Researcher: The target is a Fido domain-containing protein from the Terrabacteria group.

Target sequence: MKRVENSLDTKQVLTVVERYSNALNLLDAYDHQNMKRPDGTKATYVLTYEECRKVIDEMKFSDTSSLFGNEKDDSFKGSIGAVYQCFGGAELYPTLEEKAANLLYFVTKNHSFSDGNKRIAATMFLYFLDKNNALFRDDKKLIDDHTLVALTIMIAQSNPKEKEMMISVIMNCMNLF

Starting minibinder: ESEVLERFERILERLKRYAKESERRREKVKEFLKFVLRFLDAFEEYTREHSDDEEEAERNLREARAMKRMIRELLKELN

A model of the two together, with the target as the first chain:
């Protein structure tokens, strides 16, 4: 089971802000020059609610909080399902990168648990990447744990209308370019 | 001084240049900067709740407050 670091400093805030500023430049180039973004990676492993529940139960077993990982409603199952949703026969999130970013976003925003929402969201994100053999790129971890913690704080503070901005920052932090 | 704040200032200067190129870009940068203020508030709260080192926490809080001041000044310039 992978753990997210609990310590955070202003370097992670700096990283998030820097990645967004880079994303703005790329979006502008796309708008003006009709430049194609690089194709994303195809996800080959389909994450199930049941395996996610097992991972959370393992985290809960080693946690002293009696509220950790207790689901308040069906929204966690809904978050997992939404990652694979189709419209008109096509996946809404066709790439690994889009699926991972939306997974992190949905689990963080839906606040499905009585306790542990940010830690669970980060763990599900890393677990998804690992199961798709994408936790590392060129022997470097795709996203460091401190940046991931910063992202969950960022997402929790966002308004729903800011989702596109959140997804852009998350995907940029994954060093996809 | 602070290397983090120097890098942050350079990022804000890039955002300022981007914001000056059009009204659309200016509004995007303003929206993002207002969001970063909220993010920094949450970061400060997190730091107070999860700090293992009081000196490091105080440094992080000082830097976060300085970042917020720099953002507010830029927002005023972009208004």
């Amino acid at each position: 089971m992978k753990r997210v670091e609990n310590s955070l400093d202003t370097k992670q805030v700096l990283t998030v802000v820097e990645r967004y500023s880079n994303a703005l430049n790329l979006l502008d180039a796309y708008d003006h020059q009709n430049m194609k973004r690089p194709d994303g990676t195809k996800a080959t492993y389909v994450l199930t609610y049941e395996e996610c529940r097992k991972v959370i139960d393992e985290m809960k077993f080693s946690d002293t909080s009696s509220l950790f990982g207790n689901e308040k409603d069906d929204s966690f199952k809904g978050s997992i399902g939404a990652v694979y949703q189709c419209f008109g026969g096509a996946e809404l999130y066709p790439t690994l990168e889009e699926k991972a970013a939306n997974l992190l976003y949905f689990v963080t925003k839906n606040h499905s648990f009585s306790d542990g929402n940010k830690r669970i969201a980060a763990t599900m994100f890393l677990y998804f990447l690992d199961k798709n053999n994408a936790l590392f790129r060129d022997d470097k971890k795709l996203i460091d744990d401190h940046t991931l913690v910063a992202l969950t704080i960022m997402i929790a503070q966002s308004n729903p209308k800011e989702k596109e901005m959140m997804i852009s920052v998350i995907m940029n932090c994954m060093n996809l370019f | 001084e602070s290397e983090v704040l120097e890098r942050f200032e350079r990022i804000l200067e890039r955002l300022k240049r981007y914001a000056k190129e059009s009204e659309r870009r200016r509004e995007k940068v303003k929206e993002f900067l207002k969001f970063v203020l909220r993010f920094l508030d949450a970061f400060e709260e997190y730091t107070r709740e999860h700090s293992d080192d009081e000196e490091e926490a105080e440094r992080n809080l000082r830097e976060a407050r300085a970042m917020k001041r720099m953002i507010r000044e830029l927002l005023k310039e972009l208004n």

Modeller: All structures and binding effects here are computed estimates awaiting experimental confirmation.

Researcher: The first trial swaps binder R to Y at position 24 and K to L at 28. Where does it stand against the starting design?

Modeller: Level, by prediction. Position 24, on the binder's second helix, loses its salt bridge to target D31, while position 28 gives up only glancing contacts. The starting design remains the parent, the best so far.

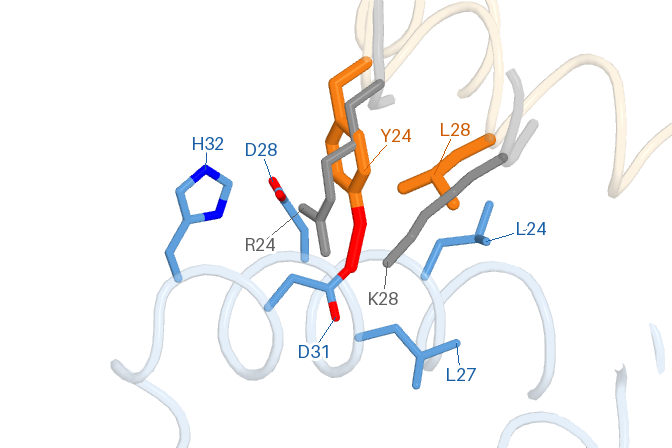
R to Y at 24 and K to L at 28, with old side chains gray, new ones orange, and target L24, D28 and D31 blue. Throughout, dashed lines are the polar contacts of just the one model drawn; the text counts only contacts that most of the models share.

Researcher: Is N to M at position 60 better, worse or the same?

Modeller: About the same, as modelled. On helix 3, methionine rests against target D9 and T10, perhaps making up for asparagine's lost hydrogen bond to the T10 backbone. The parent stays.

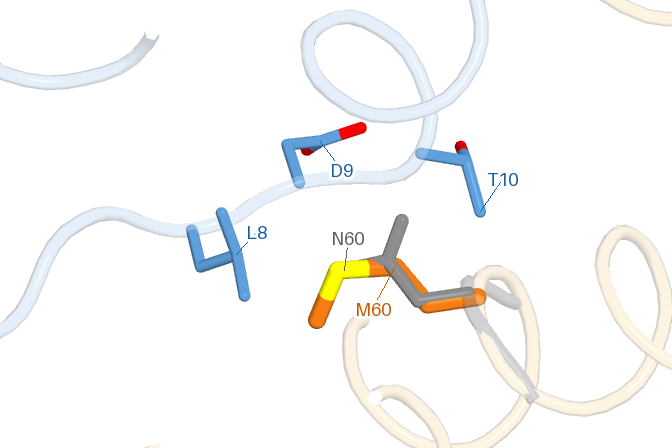
N to M at 60, beside target L8, D9 and T10.

Researcher: Does K to R at position 28, with F to I at 35, strengthen binding?

Modeller: Yes, predicted binding is stronger, and both swaps carry forward. Arginine forms salt bridges with target D28 and D31 that lysine lacked. Further along helix 2, isoleucine keeps phenylalanine's contacts with target M154, M165 and M166. Neither swap can be credited alone.

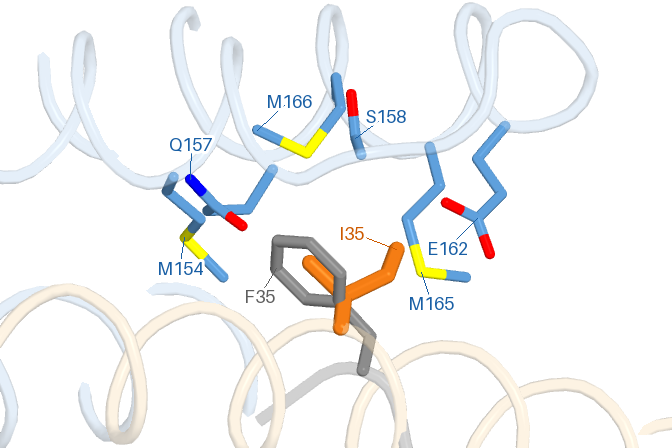
F to I at 35, beside target M154, M165 and M166.

Researcher: Is V to N at position 36 harmful or helpful?

Modeller: Very helpful, the prediction says, and this becomes the parent. Valine sat against target V17, whereas the polar asparagine only grazes V17, Y20 and M154. Elsewhere, binder R24 regains its bridge to target D31, but other contacts disappear. The contacts don't explain so large a gain.

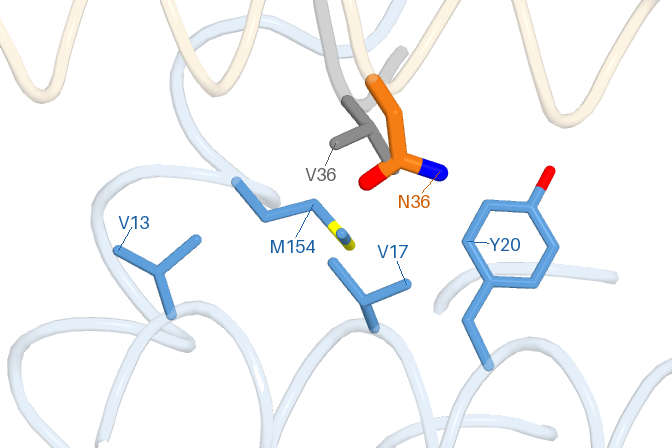
V to N at 36, beside target V17, Y20 and M154.

Researcher: Is binding lower or higher after R to L at position 7 and F to I at 39?

Modeller: Predicted binding is much lower. On helix 1, leucine cannot keep arginine's salt bridge to target E18. Binder F39 filled a hydrophobic patch of target V13, V16, V17, A150, I153 and M154, and the smaller isoleucine reaches only M154. Either loss could matter.

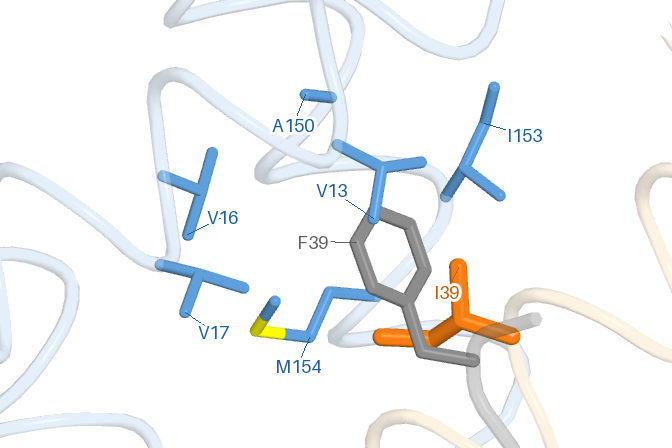
F to I at 39, beside target V13, V17, I153 and M154.

Researcher: Is binding preserved, improved or reduced following R to Y at position 28 and F to W at 39?

Modeller: Sharply reduced, as computed. Tyrosine gives up the bridges to target D28 and D31 and lies against M165. Tryptophan keeps most of the hydrophobic patch and hydrogen-bonds to the target's A150 backbone. Its bulk may fit poorly, but the two effects can't be separated.

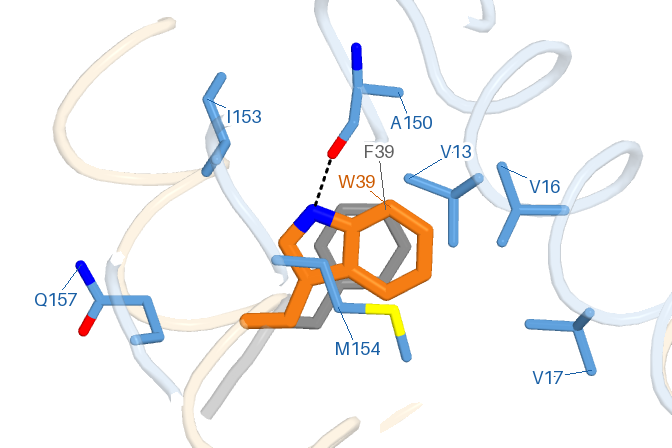
F to W at 39, beside target V13, A150, I153 and M154.

Researcher: Where does a trial with F to I at both positions 8 and 32 stand against the parent?

Modeller: Far behind in predicted binding. Both rings touched target V17, one from helix 1 and one from helix 2, and neither isoleucine does. Position 32 also loses target S21. Shorter, branched side chains probably cannot cover this surface.

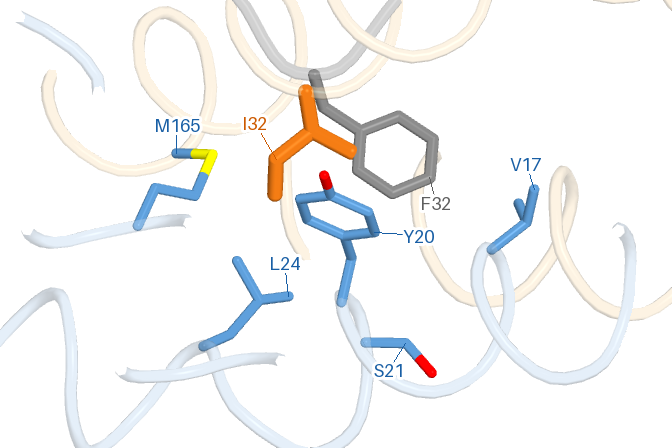
F to I at 32, beside target V17, Y20, S21 and L24.

Researcher: Is E to I at position 31, with F to G at 39, better, worse or the same?

Modeller: Far worse, by prediction. Isoleucine settles against target E162 and M165, while glycine merely brushes I153 and Q157. Having no side chain, it probably leaves the hydrophobic patch empty and may loosen helix 2.

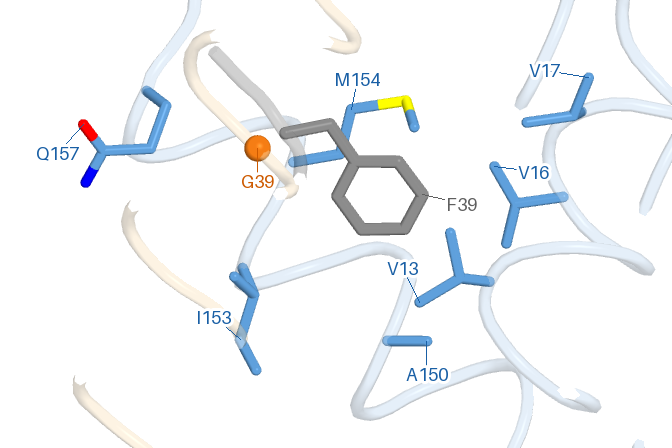
F to G at 39, beside target V13, I153, M154 and Q157.

Researcher: Does E to I at position 31 alone strengthen binding?

Modeller: No, modelled binding weakens. Glutamate sat near the similarly negative target E162, so removing it looks attractive, and isoleucine only skims E162 and Y20. The contacts don't clearly explain the decline. It is smaller than in the previous trial, suggesting that glycine at 39 added harm there.

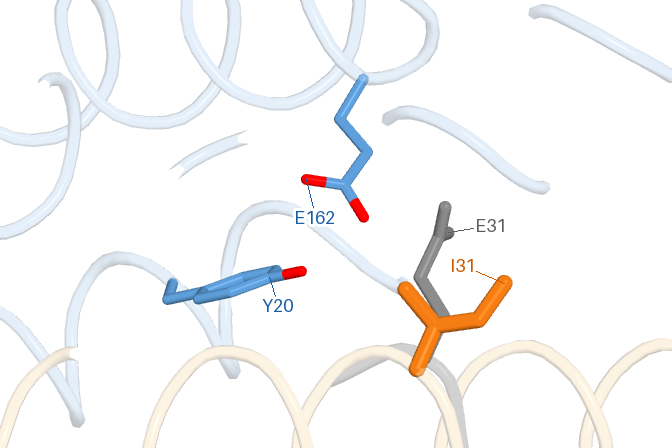
E to I at 31, beside target Y20 and E162.

Researcher: Take V to M at position 4, I to Y at 11, R to F at 28 and R to H at 38. Harmful or helpful?

Modeller: Very harmful, the prediction suggests. In the parent, binder V4 touches target T10 and L14, binder I11 touches target V17 and E18, and the arginines pair with target D28, D31 and E162. The variant cannot be placed reliably on the target, so its contacts are unknown and no single swap takes the blame.

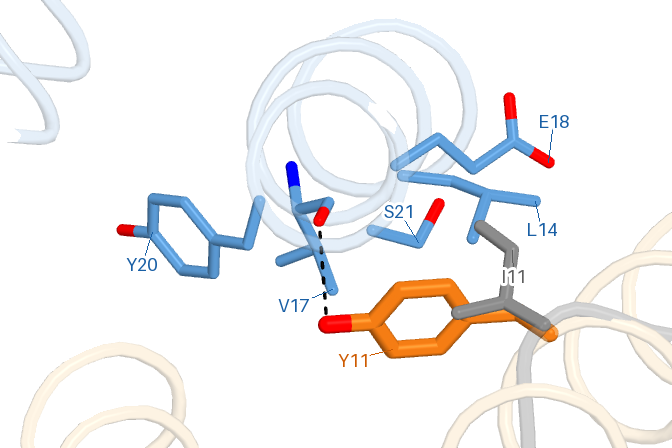
I to Y at 11, with target L14, V17 and E18.

Researcher: Is binding lower or higher after Y to W at position 18, I to F at 35, E to D at 45 and Y to E at 46?

Modeller: Higher, as predicted, and all four carry forward. The larger ring at 18 keeps target L24 and D28 and adds N25. Restored phenylalanine at 35 adds target M154, Q157 and S158. Glutamate at 46 trades tyrosine's contacts with target N6, L8 and V149 for a salt bridge to K118. Position 45 makes no lasting contact either way. The gain belongs to the group.

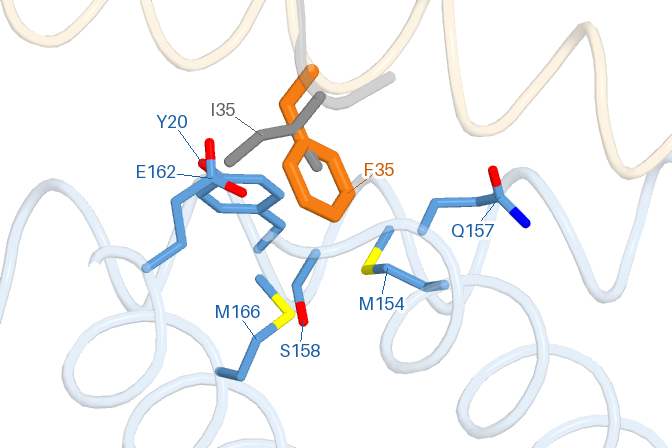
I to F at 35, beside target Y20, M154, Q157 and S158.

Researcher: On this new parent, is binding preserved, improved or reduced following N to M at position 60?

Modeller: Preserved, as computed, so the parent stays. Methionine keeps target D9 but loses T10, while binder R59 gains a salt bridge to target D9. The position seems to accept either residue.

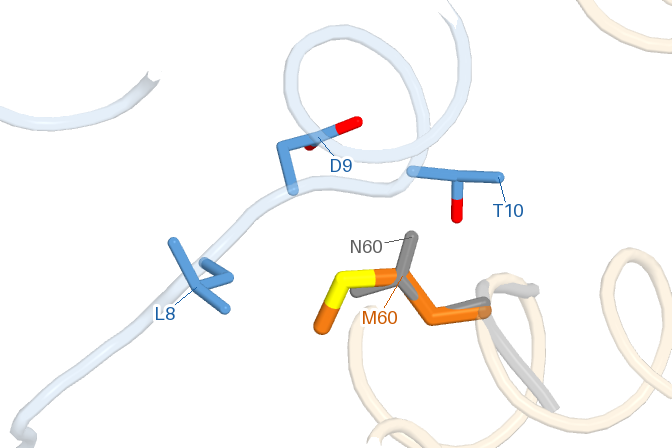
N to M at 60, with target L8, D9 and T10.

Researcher: Where does R to D at position 28 stand against the parent?

Modeller: About level in predicted binding. The binder's aspartate still touches target L24, but loses both salt bridges and puts negative charge near the target's own D28. Those bridges apparently matter less than they appear to, perhaps because water screens surface charges. The parent keeps arginine.

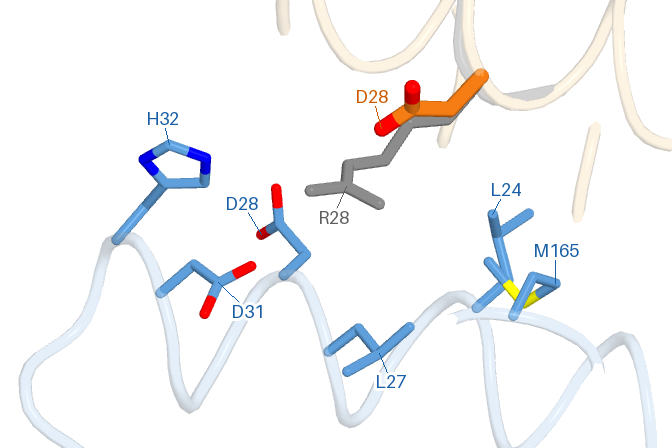
R to D at binder position 28, beside target L24, D28 and D31.

Researcher: Take R to K at position 24, F to V at 43, E to I at 44 and N to Q at 60. Better, worse or the same?

Modeller: Worse, as modelled. Lysine bridges to target D31 in place of D28 and loses H32. Valine keeps target L8 and V13 but misses D9 and T10, which the ring reached. Position 44 stays out of steady contact, and glutamine keeps asparagine's partners. The smaller side chain at 43 is a plausible cause, though not an isolated one.

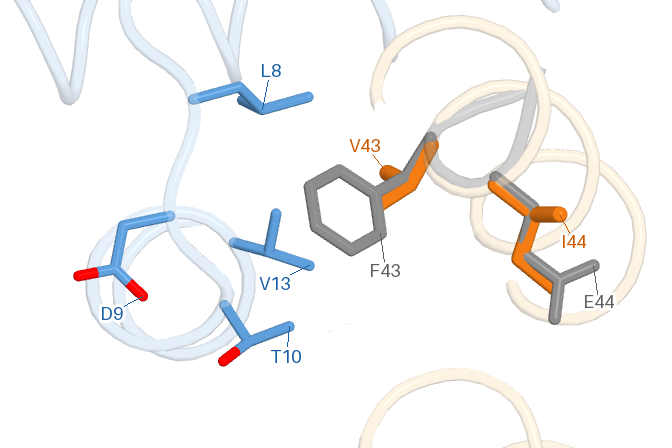
F to V at 43 and E to I at 44, with target L8, D9, T10 and V13.

Researcher: Does F to L at position 32 strengthen binding?

Modeller: No, predicted binding weakens greatly. Leucine keeps target Y20, S21 and L24, but both it and binder F8 lose target V17. This echoes the double isoleucine trial and suggests that the ring's shape and reach matter beyond hydrophobicity.

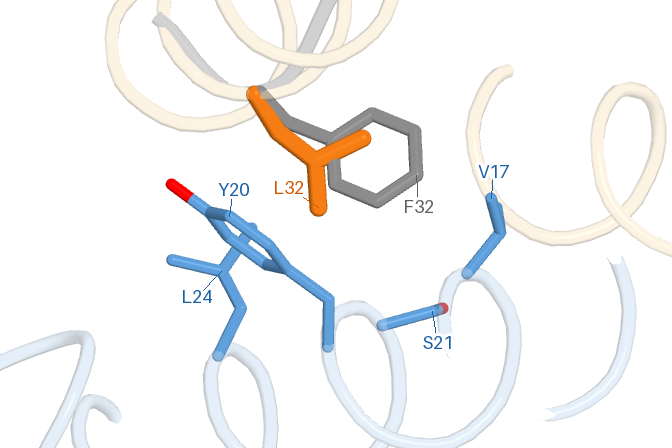
F to L at 32, beside target V17, Y20, S21 and L24.

Researcher: Which design is best overall?

Modeller: The current parent, with a confidently modelled interface and far better predicted binding than the start. It differs by binder W18, R28, N36, D45 and E46.

Final sequence: ESEVLERFERILERLKRWAKESERRRERVKEFLKFNLRFLDAFEDETREHSDDEEEAERNLREARAMKRMIRELLKELN

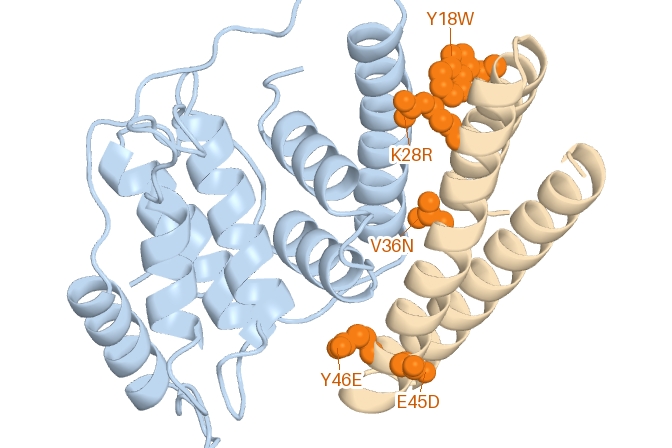
The final complex, with the target pale blue, the binder pale orange and side chains that differ from the start as orange spheres.

Researcher: What does this target want from a binder?

Modeller: The predictions favor phenylalanines along helix 2: F32 over target V17 and Y20, F35 by target M154 and M166, F39 in the patch around target V13 and I153, and F43 against target L8 to T10. Evidence is cleanest for F32, while position 35 also accommodates isoleucine. At binder position 36 they strongly favor asparagine over valine, for unclear reasons.

Around that core, the favored design sets aromatic F8 against target L14 and V17, and W18 against target L24. Binder R7, R38 and E46 meet opposite charges at target E18, E162 and K118, though none of these positions is changed alone.

The predictions argue against aliphatic replacements at binder position 32, isoleucine for glutamate at 31 and, from combined swaps, shrinking or enlarging F39. Positions 28 and 60 look more forgiving.